# Reading a Nanobody's Grip on a PKD Domain

## The two chains and the site

Our target is a PKD domain-containing protein from the bacterium Hymenobacter ginkgonis, and our binder is a nanobody. Both are numbered sequentially along the chains shown.

Target: TTSTTLVGSATDADGTISSYTWSQVSGPNTATFSSKTVAVPTISGLAVGNYIFSLVATDNLGLASQPAQVTVSVDQVGVS

Starting binder: QVQLQESGGGLVQAGGSLRLSCAASGSISSFYEEGWYRQAPGKQRELVAAIDSGGNLDYANSVKGRFTISRDNAANTVYLQMNSLKPEDTAVYYCNVQFYLSPFRTRIYWGQGTQVTVSS

Modelled complex:
Amino acid sequence: TTSTTLVGSATDADGTISSYTWSQVSGPNTATFSSKTVAVPTISGLAVGNYIFSLVATDNLGLASQPAQVTVSVDQVGVS
Amino acid sequence: QVQLQESGGGLVQAGGSLRLSCAASGSISSFYEEGWYRQAPGKQRELVAAIDSGGNLDYANSVKGRFTISRDNAANTVYLQMNSLKPEDTAVYYCNVQFYLSPFRTRIYWGQGTQVTVSS
Repeated sequence: TTSTTLVGSATDADGTISSYTWSQVSGPNTATFSSKTVAVPTISGLAVGNYIFSLVATDNLGLASQPAQVTVSVDQVGVS
Repeated sequence: QVQLQESGGGLVQAGGSLRLSCAASGSISSFYEEGWYRQAPGKQRELVAAIDSGGNLDYANSVKGRFTISRDNAANTVYLQMNSLKPEDTAVYYCNVQFYLSPFRTRIYWGQGTQVTVSS
């Protein structure tokens, strides 16, 4: 199994983000999040394949952003 | 369309040294993290050493002081210098490279693995 860090620096055009919400949209298995509410969580349990995650940022007024898709593609390549 | 060429593995006696190399080629974008993982028979793959784009290093406790990760940016190559090798270091070693392709898109590549065997 593979682990990595999601780098979901949210594109916030206007300002203060009070919270983040991550979820998994698709993938060859269900990844395990260290936290679904931080900007930069660790995910683990990754197999070869393509993952799509969703990130929503909520500002200090409680307004949620449009969901942003974050993709992680895991490939095995190499010449040995 | 990234390729990874791993080299430097082999058989070595305990106390010896090996240097692993992982050369990346192809459509290279800004990397986020490069590193080495290993997997011994019957065990889960574990992180050995990693270096990020800011030069921050991470080592497994079992290899601290014995292994050194470094990078040659001109050659797009990451190295793992392995000194004072122990039989417990016997494993298949995998290069891992993570690239940003755009905001919100990361590609993770694994090498095919190179065997390191440390005899007593």

Where do they meet? The target offers two strand segments, Ser3 to Thr5 and Ala68 to Gln76, with nearby loop residues such as Val7, Leu46 and Val77. It is a surface of threonines, serines and valines, with one acid, Asp75, at its edge.

The binder answers mostly with its third loop, CDR3. Phe104, Thr106, Ile108 and Trp110 form backbone hydrogen bonds with target residues from Thr71 to Val77. Ile108 sits against target Thr4, Val72 and Val74, Tyr109 against Asp75 and Val77, and Arg107 forms a salt bridge with Asp75.

Nothing here is measured: the structures are modelled, and every verdict on binding is computed from how a structure prediction model rates the interface. Each mutant is built on the best design so far, which we call the reference.

## The third loop beside Thr71

In which direction do F104D and R105G, made together, shift affinity for the target? Neither; predicted affinity is about unchanged, and the reference stays. Phe104 rests on target Ala68, and Asp104 gives that up but keeps a backbone hydrogen bond to Thr71. Residue 105 grazes Thr71 before and after. Perhaps the surviving backbone bond offsets the lost aromatic packing.

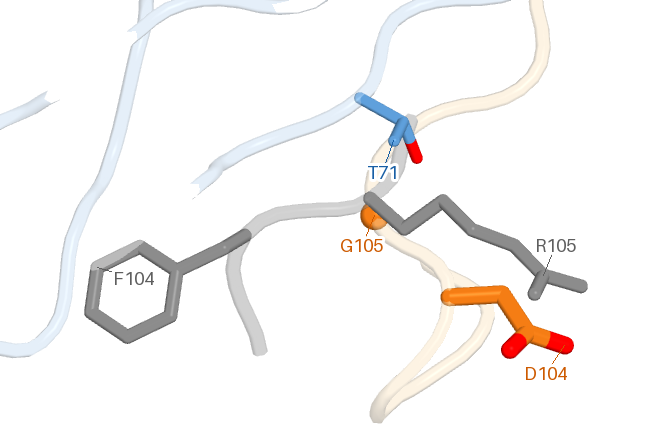
F104D and R105G beside target Thr71, with the old side chains gray, the new ones orange and the target's residues blue. Dashes in these pictures mark polar contacts in a single prediction; the description keeps to bonds found in a majority of the models.

Do Y32R, F104L and Y109F together do anything to binding? Not really; the mutant is predicted neutral, and the reference stays. Arg32, in the first loop, gains contacts with target Thr4 and Thr5 that Tyr32 lacks. Leu104 trades Ala68 for Val70 and keeps its backbone bonding with Thr71, while Phe109 still covers Asp75 and Val77. Elsewhere, Leu4 loses its backbone bond with Val79, which may offset the gains.

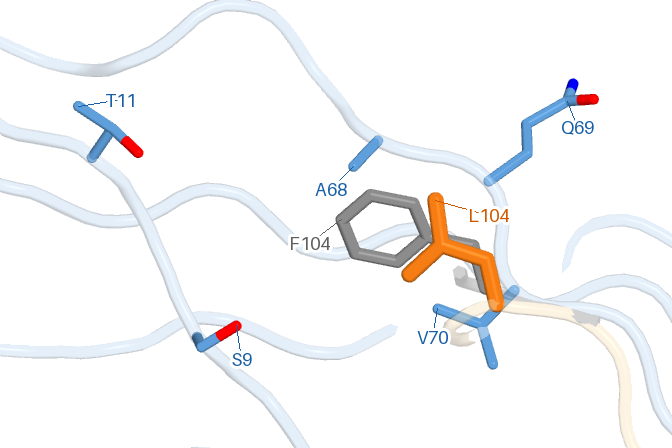
F104L near target Ala68, Gln69 and Val70, with Ser9 and Thr11 also drawn.

Is the mutant carrying F104L and I108R predicted to improve on the reference? No, it is a large step backward, and the reference stays. Ile108 begins against Thr4, Val72 and Val74; in the mutant, the model finds no placement it trusts for either changed residue. F104L has just appeared in a neutral mutant, so I108R draws more suspicion. A likely reason is that a charged side chain suits this greasy patch poorly.

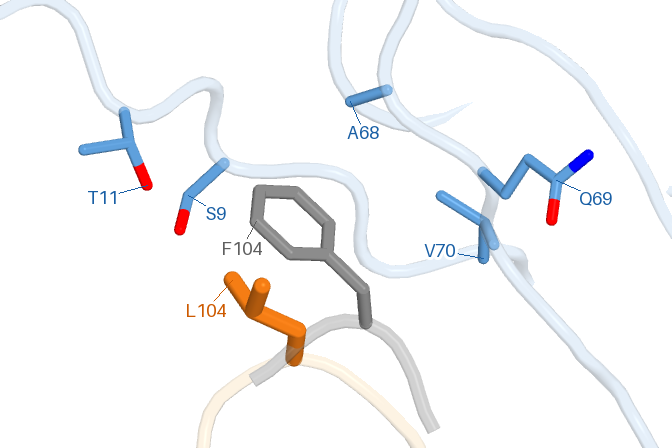
F104L laid onto the earlier design's pose, near target Ala68, Gln69 and Val70, with Ser9 and Thr11 also drawn.

## Around Val7, Ser73 and Asp75

Would a mutant with Y100L and R107A bind better or worse than the reference? Neither; it is predicted to bind about the same, and the reference stays. Tyr100 leaves Val7 when it becomes leucine. Ala107 loses the salt bridge with Asp75 and only brushes Ser73. Gln98 gains a hydrogen bond to the backbone of Ser3, which may compensate. The salt bridge, at least, looks dispensable here.

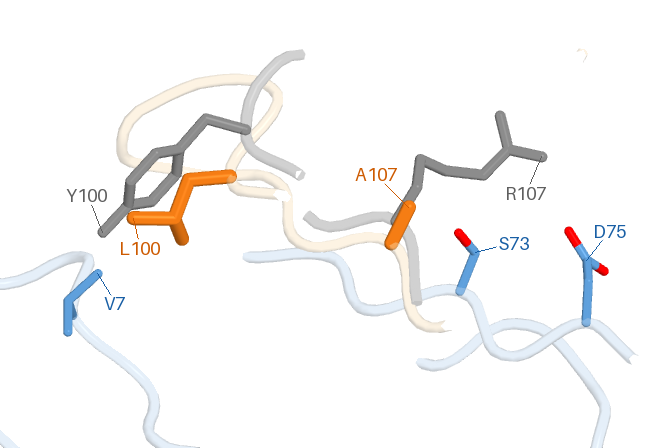
Y100L and R107A near target Val7, Ser73 and Asp75.

How do Y32H, R107F and Y109W change the binder's engagement with the target? They are predicted to weaken it greatly, and the reference stays. Tyr32 has no lasting contact to lose, but Arg107 holds Ser73 and Asp75, and Tyr109 covers Asp75 and Val77. No reliable new pose emerges, so the contacts cannot say which mutation does the harm. The added bulk at 107 and 109 may simply fit badly.

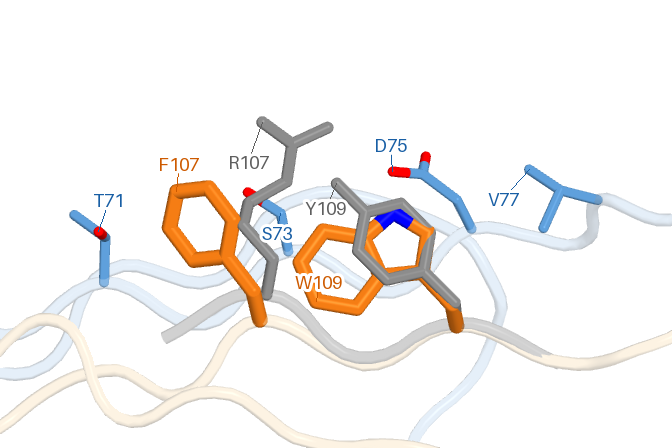
R107F and Y109W laid onto the earlier design's pose, near target Thr71, Ser73, Asp75 and Val77.

Do Y32F and I108S reduce the binder's affinity for the target? Yes, by a large margin in the prediction, so the reference stays. Phe32 replaces a residue with no settled contact. Ser108 replaces the isoleucine that sits among Thr4, Val72 and Val74, and the model loses confidence in the arrangement. Serine is smaller and more polar, so it probably fills this patch poorly, though the pair leaves the blame unproven.

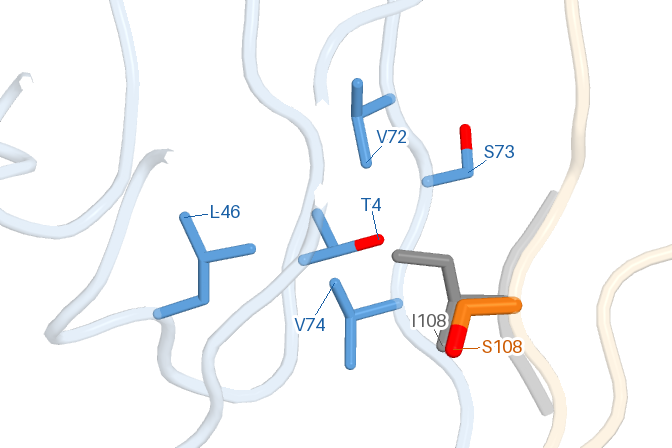
I108S laid onto the earlier design's pose, near target Thr4, Leu46, Val72, Ser73 and Val74.

## Val70, Thr71 and the reach to Thr5

Which way do F104R and R105E push affinity? Upward; the mutant is predicted to bind better and becomes the new reference. Arg104 moves the packing from Ala68 to Val70 and keeps the backbone bonding with Thr71. Glu105 still only skims Thr71. Gln98 also gains a hydrogen bond to the backbone of Ser3, and Thr106 now packs against Val72. Arginine's long side chain may help it reach Val70, but the two mutations are not separated.

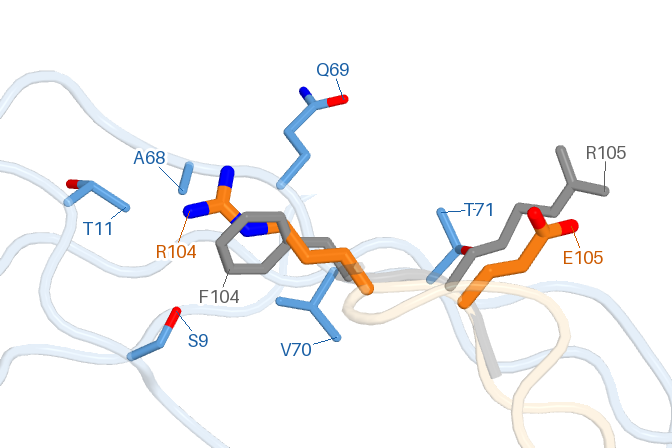
F104R and R105E near target Ala68, Gln69, Val70 and Thr71, with Ser9 and Thr11 also drawn.

Do Y32F, Y100F and Y109E do anything to binding? Yes, they are predicted to weaken it severely, and the reference stays. In this reference, Tyr32 touches and hydrogen-bonds Thr5, Tyr100 lightly meets Val7, and Tyr109 packs on Asp75 and Val77. The mutant's pose is too uncertain to read. One plausible culprit is Glu109, whose negative charge would sit near the target's own acid, Asp75.

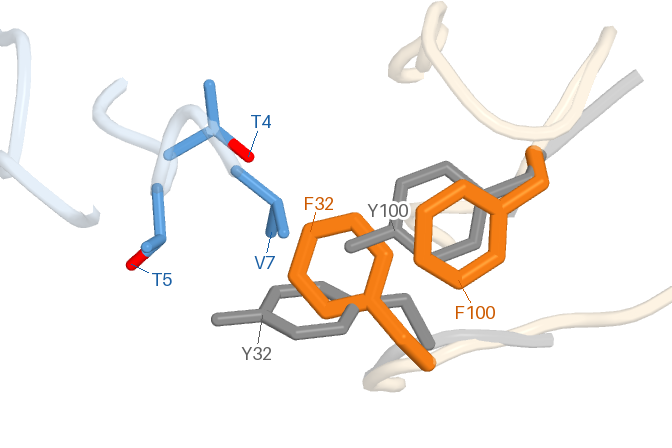
Y32F and Y100F laid onto the earlier design's pose, near target Thr4, Thr5 and Val7.

Are Y32G and I108K, taken together, predicted to be an improvement on the reference? No, they are a large step backward, and the reference stays. Gly32 has no side chain with which to keep Tyr32's contacts to Thr5. Lys108 replaces an isoleucine that now touches Thr2 as well as Thr4, Val72 and Val74. No dependable pose follows. Again, a charge probably sits badly in that mostly nonpolar patch.

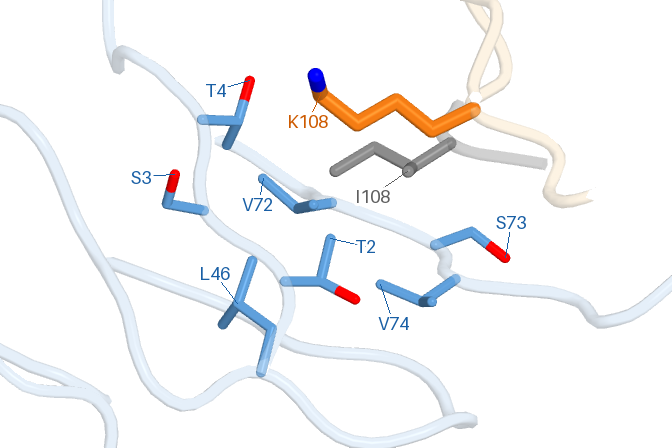
I108K laid onto the earlier design's pose, near target Thr2, Ser3, Thr4, Leu46, Val72, Ser73 and Val74.

## The middle of the third loop

Would the mutant with T106M, R107Q and I108M bind better or worse than the reference? Far worse, by prediction, so the reference stays. Thr106 packs on Val72, Arg107 on Ser73, and Ile108 on its patch of threonines and valines. With all three changed, their placement becomes unclear. Methionine is also nonpolar, so polarity alone does not explain the result; its longer, more flexible side chain may fit less neatly.

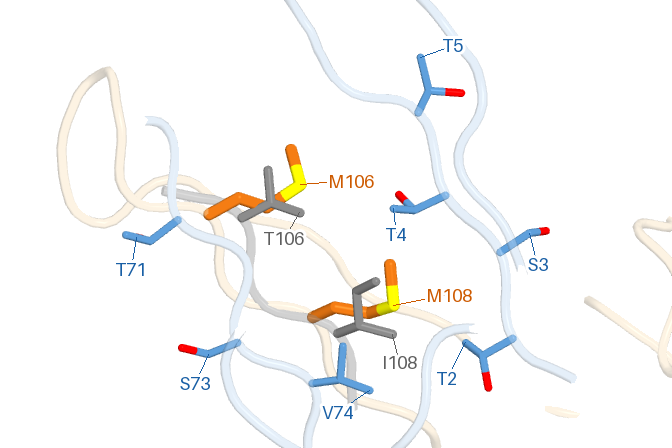
T106M and I108M near target Thr2, Ser3, Thr4, Thr5, Thr71, Ser73 and Val74.

How do Y100D, R104K and Y109A change engagement with the target? They are predicted to weaken it greatly, and the reference stays. Asp100 loses the light touch on Val7. Lys104 keeps its backbone bonds with Thr71 but not the packing on Val70. Ala109 barely meets Asp75 and Val77. Alanine's small size probably leaves that last spot underfilled, though three mutations share the loss.

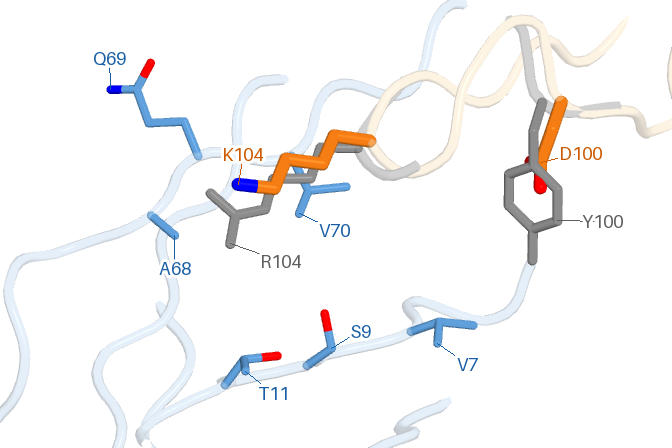
Y100D and R104K near target Val7, Ala68, Gln69 and Val70, with Ser9 and Thr11 also drawn.

Do E105Y, T106Y and Y109F reduce affinity? Yes, they are predicted to lower it plainly, and the reference stays. Yet look at the contacts: Tyr105 packs on Thr71, Tyr106 reaches Leu6, Val70 and Val72, Phe109 keeps its place, and Arg107 regains its salt bridge with Asp75. The contacts do not explain the loss. More contact is not always better binding.

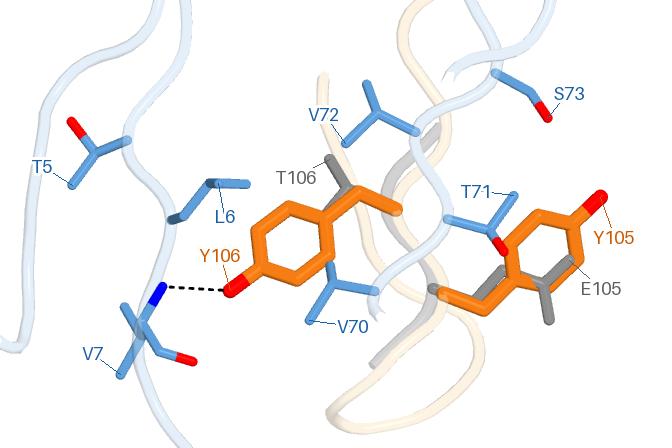
E105Y and T106Y near target Thr5, Leu6, Val7, Val70, Thr71, Val72 and Ser73.

## From Val72 to Val77

In which direction do T106I, R107S and Y109L shift affinity? Upward; affinity is predicted to rise, and this mutant becomes the new reference. Ile106 keeps Thr106's backbone bonds with Thr71 and Ser73 and its packing on Val72. Ser107 only grazes Ser73, while Leu109 still covers Asp75 and Val77. Greasier side chains at 106 and 109 may suit the neighboring valines, but no single mutation earns the credit.

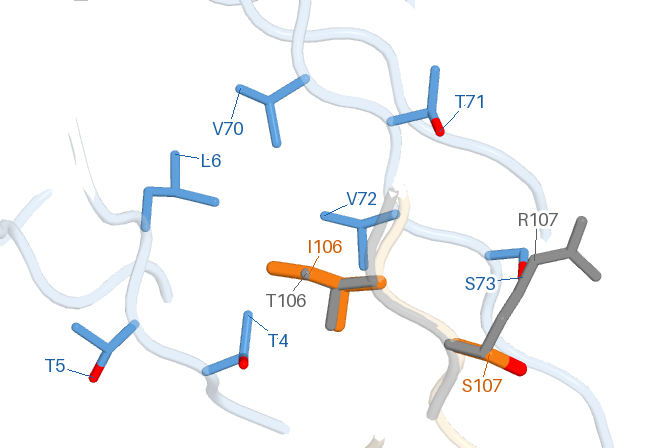
T106I and R107S near target Thr4, Thr5, Leu6, Val70, Thr71, Val72 and Ser73.

Do R104I and S107P do anything to binding? Yes, they are predicted to weaken it severely, and the reference stays. Arg104 bonds with Thr71 through its backbone, and Ser107 has only a faint touch on Ser73. Neither replacement settles into a believable position. Proline stiffens the chain, which may disturb the backbone bonding on either side of 107, but R104I is not cleared.

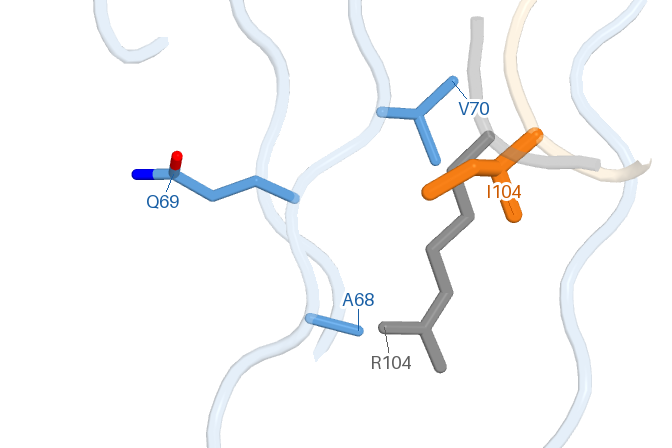
R104I laid onto the earlier design's pose, near target Ala68, Gln69 and Val70.

Is the mutant with Y32I, L101R and E105Y predicted to improve on the reference? Yes, it is an improvement, and it becomes the new reference. Ile32 gives up Tyr32's contacts with Thr5, and residue 101 has no firm contact before or after. Tyr105, however, packs on Thr71 and Ser73, where Glu105 merely skims Thr71. That broader aromatic surface is the likeliest source of the gain, though not an isolated one.

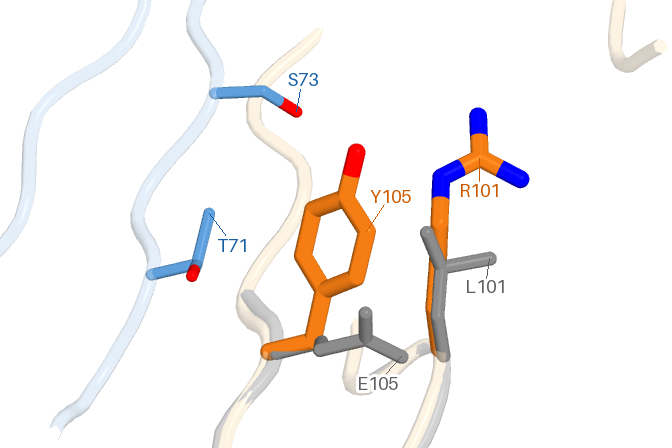
L101R and E105Y near target Thr71 and Ser73.

Would Y105D and I108Y make the binder better or worse than the reference? Far worse, in the prediction, so the reference stays. Asp105 loses most of Tyr105's packing on Thr71 and Ser73, as its smaller size would suggest. Tyr108 still meets Thr2, Thr4 and Val74, adds Ser3 and Leu46, but loses Val72. Those contacts alone do not account for so large a drop.

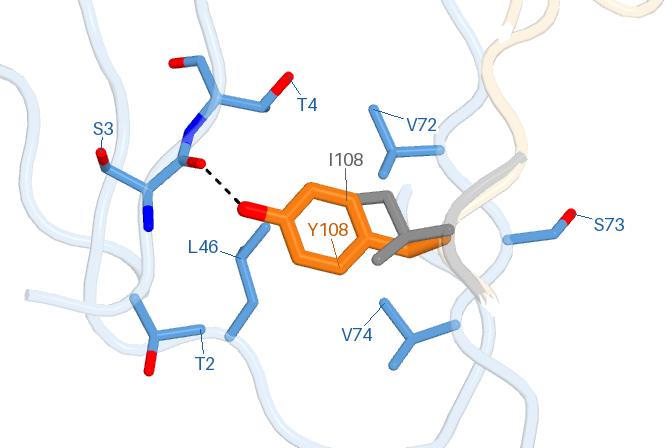
I108Y near target Thr2, Ser3, Thr4, Leu46, Val72, Ser73 and Val74.

The best design overall is therefore the reference carrying Ile32, Arg101, Arg104, Tyr105, Ile106, Ser107 and Leu109. It is predicted to bind far better than the starting design.

Final binder: QVQLQESGGGLVQAGGSLRLSCAASGSISSFIEEGWYRQAPGKQRELVAAIDSGGNLDYANSVKGRFTISRDNAANTVYLQMNSLKPEDTAVYYCNVQFYRSPRYISILWGQGTQVTVSS

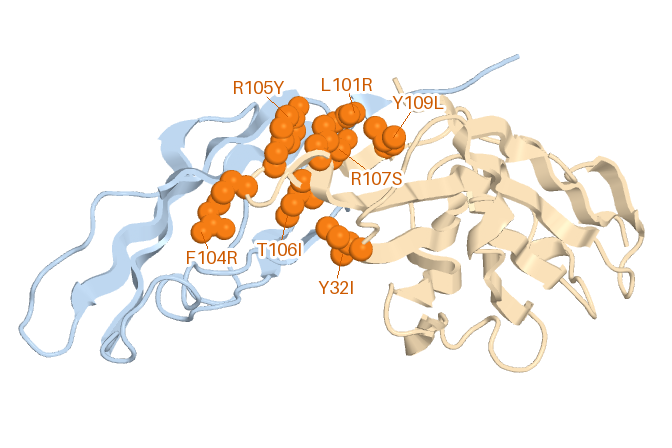
The whole final complex, with the target pale blue, the binder pale orange and the side chains that differ from the start shown as orange spheres.

## What this target wants from a binder

What do the predictions favor? First, a third loop whose backbone bonds with Thr71, Ser73, Asp75 and Val77. Within it, position 108 carries the clearest lesson: keep isoleucine against Thr2, Thr4, Val72 and Val74. Every mutant that replaces it, whether with a charged, small polar, flexible or aromatic residue, fares far worse, although each carries other mutations too.

Position 109 favors a mid-sized, mostly nonpolar side chain over Asp75 and Val77. Leucine belongs to an improved design and phenylalanine to a neutral one, while alanine, glutamate and tryptophan appear only in large losses. At 106, isoleucine suits Val72; tyrosine and methionine come with losses.

Position 105 can use tyrosine against Thr71 and Ser73, provided its neighbors allow it. Position 104 accepts arginine, and its backbone bond with Thr71 matters more visibly than its side chain. Position 107 needs no salt bridge: serine and alanine are tolerated, whereas phenylalanine, glutamine and proline travel with large losses. Position 32 need not touch the target at all.

So the predictions favor a nonpolar fit at 106, 108 and 109, and caution against charge or poorly fitting bulk there. Because the mutations come in groups, hold the finer points loosely.